Designing a minibinder against an Asp23/Gls24 family protein

The target is an Asp23/Gls24 family envelope stress response protein from Cytobacillus.

Target sequence: MIEKILSNGKLHITEEVLAIITLLAIEDVEGIAKSVSGIKDDIFGVLKPNYTKKGISIENDKDGVEINIKISVYFENNVVEICEKLQHLVAQEIYAMTGVSIKNINIKVDQIIKAS

Starting binder sequence: MSNLDPEVLEELREMVRNAPSDDVFKALREFLRSIASKSPERRLAIIEVFAELMRELMDEEELSQ

Here is the predicted structure of the unmutated complex.
Amino acid sequence: MIEKILSNGKLHITEEVLAIITLLAIEDVEGIAKSVSGIKDDIFGVLKPNYTKKGISIENDKDGVEINIKISVYFENNVVEICEKLQHLVAQEIYAMTGVSIKNINIKVDQIIKAS
Amino acid sequence: MSNLDPEVLEELREMVRNAPSDDVFKALREFLRSIASKSPERRLAIIEVFAELMRELMDEEELSQ
């Protein structure tokens, strides 16, 4: 549970909500390979804490929120550029919706895949 | 869970239960665009309820298996 102080009270944010925002951002970045299992299974994966997480983890401690993302990228793309775009988009969307600033967004590129 | 108007909550519930498995994020985006784009707090509340509804759906599917 992540807590944000607002002008008129408090906002409580679950890690699952942050993971869903992150999944939305991943789908918006061109060049990231789509999951073979599909979007529904990706959502279920972040909702099952006891299930093996597939690509997204959220860590929250007193020093801040850290997001870890595992993706695959299509071969023809600039991996560094894609990763930087994703970091920016995830941070921007979470801040816009919640006011929470993310300490770190760590991206692991698992594979580089030939698209065609 | 009750951060939304009852009408909005019912629309979101119907969306989650009726959307095809591969289209559920597309449906969520369209819903967020139509409703929550006016307020960051409302967008967040919708995503929170969406997560709860998906958890309910996941639990129902596990029980039916």

Every structure and outcome here is a computed prediction, and none rests on a binding measurement.

1. Binder Ser21 lies in a loop and touches target Lys40. What does the replacement S21E do? The variant performs about as well as the starting design in silico, so the start remains the working design. Glu21 also touches Lys40, but no salt bridge appears despite the opposite charges.

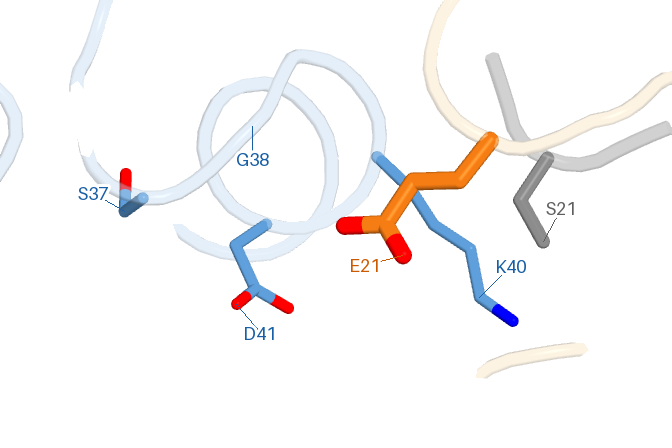
S21E near target Lys40 and Asp41, with the old side chain in gray, the new one in orange and target residues in blue. These views use one predicted model apiece and draw its polar contacts as dashes; a bond that most other predictions lack is treated as absent in the text.

2. Ala51, in the binder's third helix, only grazes target Ile20 and Leu47. How does A51V fare? It outperforms the working design in silico and takes its place. Val51 packs against target Val17 and Ile20, although binder Arg55 loses touch with target Leu47. Valine's extra methyl groups probably fill hydrophobic space that alanine leaves open.

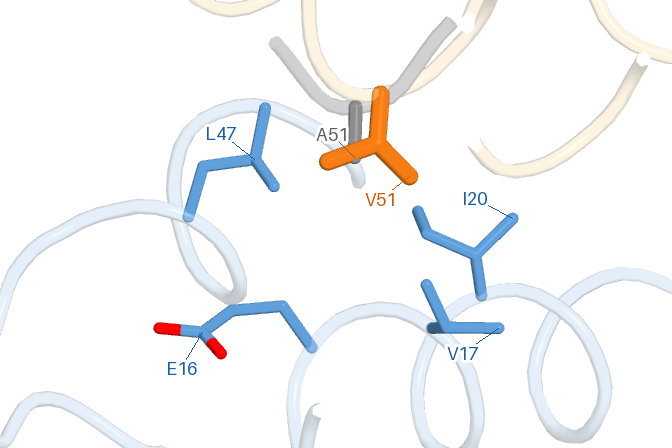
A51V among target Glu16, Val17, Ile20 and Leu47.

3. What happens when the binder's loop residue Ser21, still beside target Lys40, undergoes S21K? The result is a tie in silico, and the working design keeps serine. Lys21 touches the same lysine, while elsewhere binder Arg33 gains a salt bridge to target Asp28 and binder Arg29 loses a hydrogen bond to the backbone of target Leu24. With neither charge making a difference, position 21 appears tolerant.

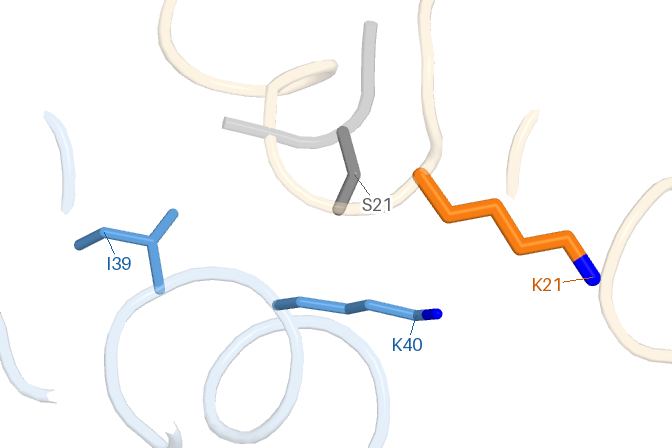
S21K beside target Ile39 and Lys40.

4. Met58, late in the binder's third helix, rests on target Phe44, Leu47 and Lys48. What follows from M58K? Performance in silico is essentially unchanged, and methionine stays. Lys58 retains only the contact with Phe44. Its hydrocarbon stem may stand in for part of methionine, and new packing elsewhere, such as binder Leu32 on target Leu24, may offset the losses.

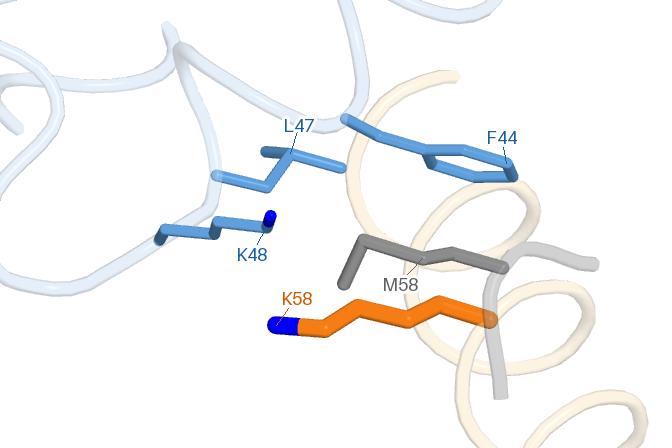
M58K with target Phe44, Leu47 and Lys48.

5. Binder Ile47, in the third helix, packs against target Ile21 and Met97. How does I47V compare? It underperforms the working design in silico and is dropped. Val47 meets target Ile20 in place of both former partners. Valine keeps isoleucine's branching but is a carbon shorter, so it probably fills this hydrophobic patch less completely.

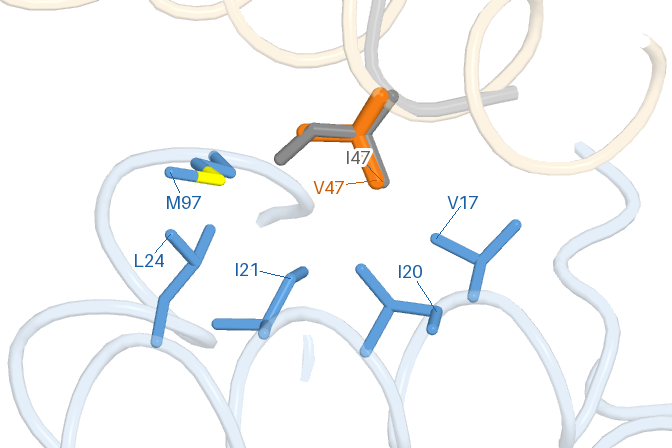
I47V among target Ile20, Ile21, Leu24 and Met97.

6. Next to binder Ile47 and its contacts with target Ile21 and Met97, binder Glu48 just brushes target His12 and Val17. What comes of I47L + E48N? The pair underperforms by a wide margin in silico and is discarded. No reliable bound arrangement emerges, so there are no new contacts to inspect. Leucine's different branching may fit the patch poorly, but asparagine could equally be responsible.

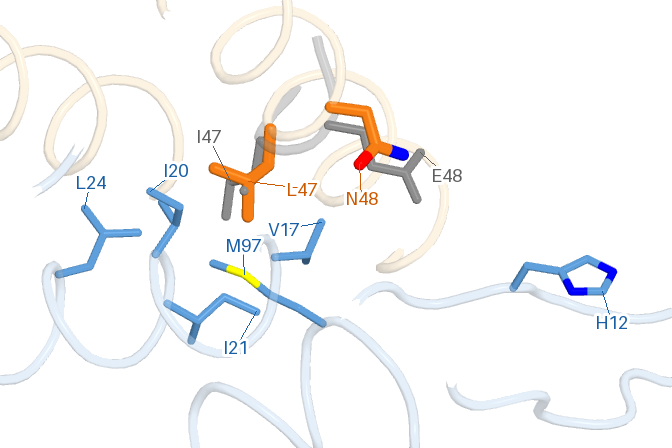
I47L + E48N with target His12, Val17, Ile21 and Met97.

7. Binder Ser21 touches target Lys40, and binder Glu48 hardly reaches target His12 and Val17. What is the effect of S21K + E48R? This variant outperforms the working design in silico, and both replacements are carried forward. Lys21 now lies against target Phe44, while Arg48 packs on Val17 and hydrogen-bonds to the backbone of His12, in a target strand. Because S21K alone makes no difference in step 3, the gain probably comes from Arg48, though the two could cooperate. Arginine has the reach and the donor groups to engage a backbone carbonyl, which glutamate lacks.

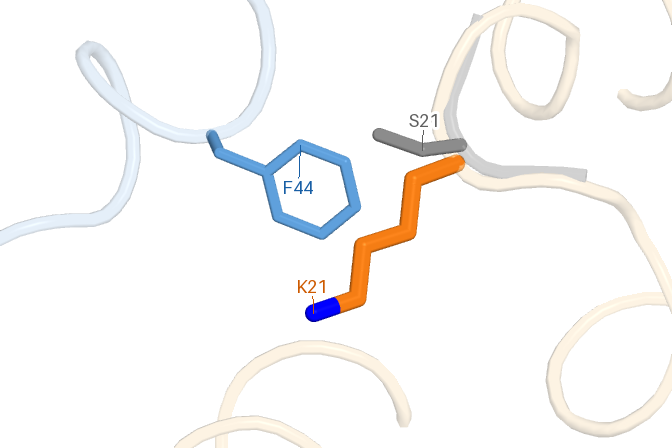
S21K near target Phe44, with the old binder laid onto the new pose.

8. In the binder's third helix, Arg43 leans on target Met97, and Arg48 engages target Val17 and the His12 backbone. How does R43Q + R48L turn out? In silico it underperforms, so both arginines remain. Gln43 still touches Met97, but Leu48 scarcely reaches Val17 and has no side-chain donor for the hydrogen bond. Losing that bond is a plausible cause, although the removal of a positive charge at position 43 may also matter.

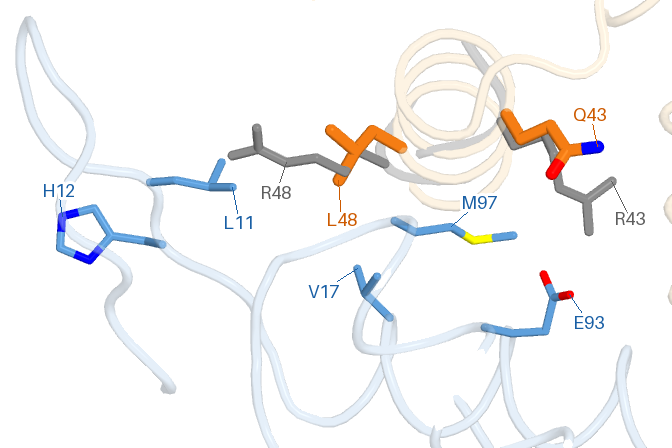
R43Q + R48L with target His12, Val17, Glu93 and Met97.

9. Arg29, in the binder's second helix, touches target Leu24 and forms salt bridges with target Glu27 and Asp28, while binder Pro40, in the third helix, sits against target Ala96 and Met97. What does R29Y + P40E do? It underperforms heavily in silico and is set aside. The model cannot place this binder with confidence. Tyrosine gives up the charge that complements the acidic pair, and glutamate brings a charge to a nonpolar contact, so either replacement could explain the result.

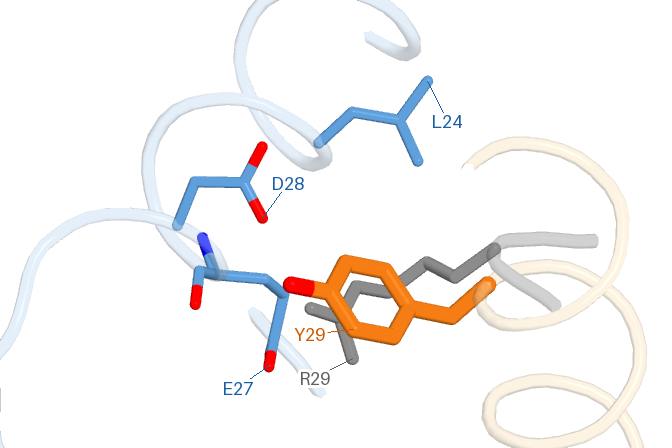
R29Y near target Leu24, Glu27 and Asp28, with the variant laid onto the earlier design's pose.

10. Phe25, in the binder's second helix, packs against target Leu23, Leu24, Glu27 and Ile43. How does F25I perform? It outperforms in silico and becomes the working design. Ile25 keeps the same partners, so its own contacts do not explain the gain. Elsewhere, binder Leu28, Phe50 and Val51 pick up target Leu24, Ile20 and Glu16, respectively, while binder Arg29 loses its salt bridge to Glu27. A smaller aliphatic side chain may let the surrounding surfaces settle together better than an aromatic ring does.

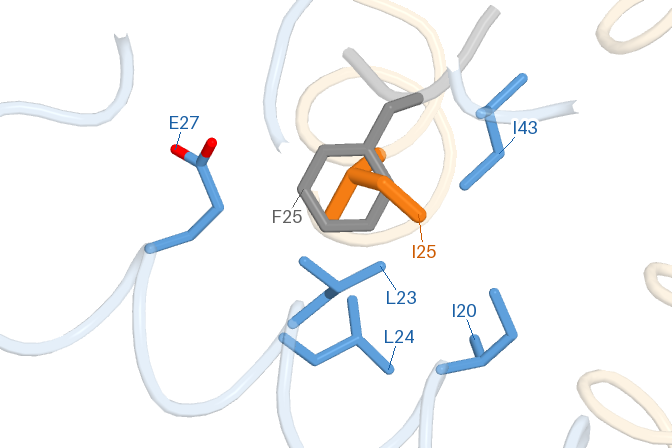
F25I among target Leu23, Leu24, Glu27 and Ile43.

11. Binder Leu57, toward the end of the third helix, touches target Phe44. What is the result of L57R? The variant is level with the working design in silico, and leucine is retained. Arg57 makes no lasting contact with the target, and binder Val51 and Met54 also lose some packing. The contacts do not explain why this costs so little, but Leu57 itself seems dispensable.

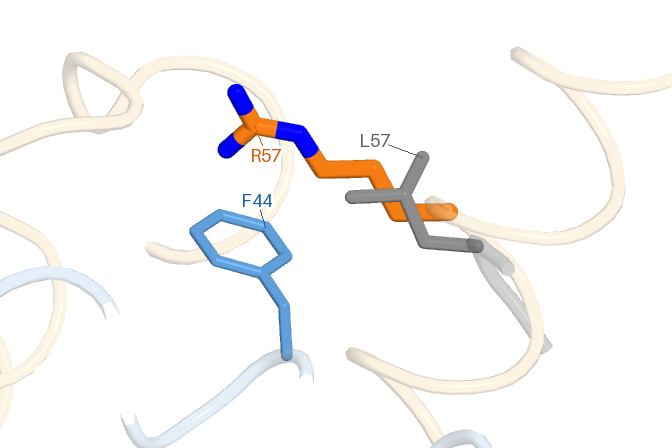
L57R beside target Phe44.

12. Binder Met54, a turn earlier in the same helix, lies against target Ile43 and Phe44. What happens with M54L? It underperforms sharply in silico and is rejected. No dependable complex is predicted, even though both side chains are hydrophobic and similar in size. Methionine's flexible, unbranched chain may adapt to a space that leucine's forked end cannot fit.

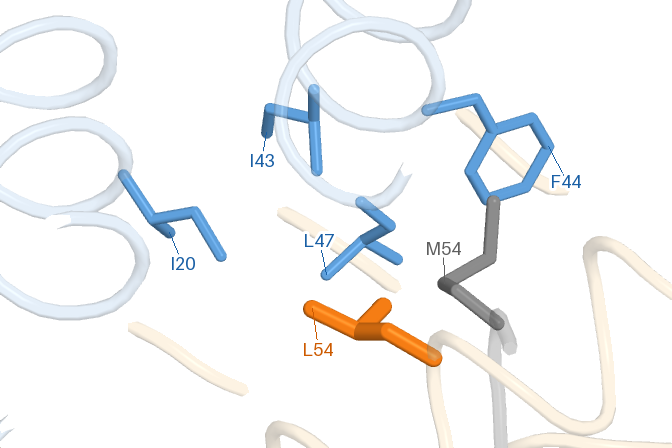
M54L with target Ile20, Ile43, Phe44 and Leu47.

13. Leu28, in the binder's second helix, packs on target Leu24. How does L28R fare? The working design stays, as this variant greatly underperforms it in silico. Its position on the target is too uncertain to assign contacts. A long, charged side chain probably cannot be accommodated where two leucines meet.

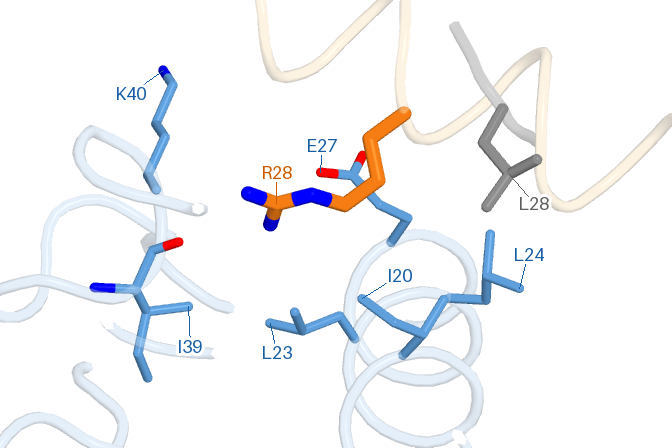
L28R near target Ile20, Leu23 and Leu24, with the variant laid onto the earlier design's pose.

14. Glu14, in the binder's first helix, has no persistent contact with the target. What does E14A do? It matches the working design in silico and is not adopted. Ala14 makes no steady contact either. Alanine suits a helix, and this far from the interface the lost charge probably matters little.

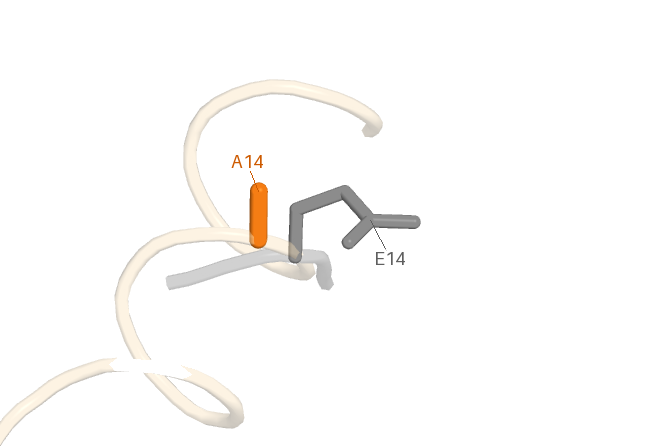
E14A, with no target residue close enough to be drawn.

15. Along the binder's third helix, Val51 touches target Glu16 and Val17, and Met58 touches target Phe44, Leu47 and Lys48. What follows from V51Y + M58W? Together they underperform severely in silico, and neither is kept. The prediction settles on no trustworthy binding mode. The bulky rings may hold the helix away from the target, but this step cannot tell whether one or both are at fault.

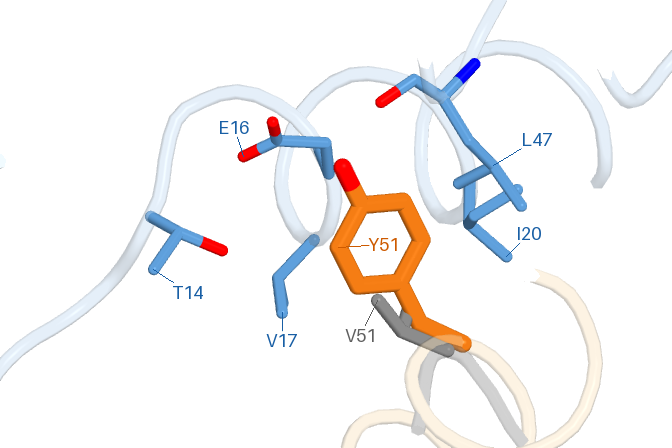
V51Y near target Glu16, Val17 and Ile20, with the variant laid onto the earlier design's pose.

16. Binder Ile25, in the second helix, contacts target Leu23, Leu24, Glu27 and Ile43. How does I25Y compare? It underperforms by a large margin in silico, so isoleucine stays. Tyr25 keeps Leu23 and Ile43 and reaches target Ile20, but loses Leu24 and Glu27. Along with step 10, this suggests that an aromatic ring is too bulky here, and tyrosine's hydroxyl may add a penalty in largely nonpolar surroundings.

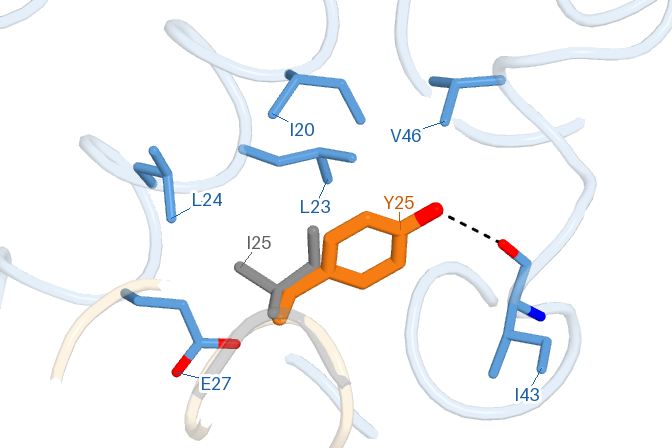
I25Y among target Ile20, Leu23, Leu24, Glu27 and Ile43.

The best design overall is the one from step 10, carrying S21K + F25I + E48R + A51V. It far outperforms the starting design in silico, and its interface is predicted with confidence.

Final binder sequence: MSNLDPEVLEELREMVRNAPKDDVIKALREFLRSIASKSPERRLAIIRVFVELMRELMDEEELSQ

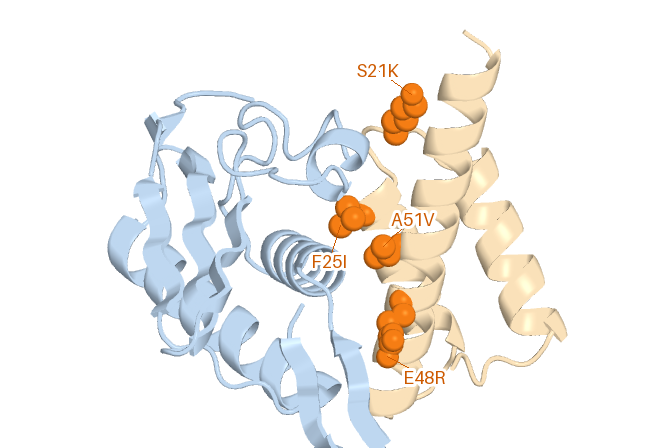
The whole final complex, with the target in pale blue, the binder in pale orange and the side chains that differ from the start as orange spheres.

The predictions favor a binder whose second and third helices cover the target's hydrophobic helical surface with closely fitted, mostly aliphatic side chains. On the second helix, that means isoleucine at 25, facing target Leu23, Leu24 and Ile43, and leucine at 28, against target Leu24. On the third, it means isoleucine at 47 against target Ile20, Leu24 and Met97, valine at 51 against target Glu16 and Val17, and flexible methionine at 54 against target Ile43 and Phe44.

Around this core, the predictions favor arginines. Binder Arg48 reaches the backbone of target His12, and in the final model binder Arg29, Arg43 and Arg55 form salt bridges with target Asp28, Glu93 and Glu16, respectively, though none of these bridges is tested alone. Binder positions 14, 21, 57 and 58 tolerate the alanine or charged residues tried there singly.

The replacements the predictions disfavor on their own are an aromatic ring at binder position 25, arginine at 28, the shorter valine at 47 and branched leucine at 54. Enlarging 51 and 58 to aromatics, replacing Arg29 and Pro40, removing both Arg43 and Arg48, and combining Leu47 with Asn48 are disfavored as pairs. Within the core, the target appears to want a particular size and shape of side chain as much as hydrophobicity.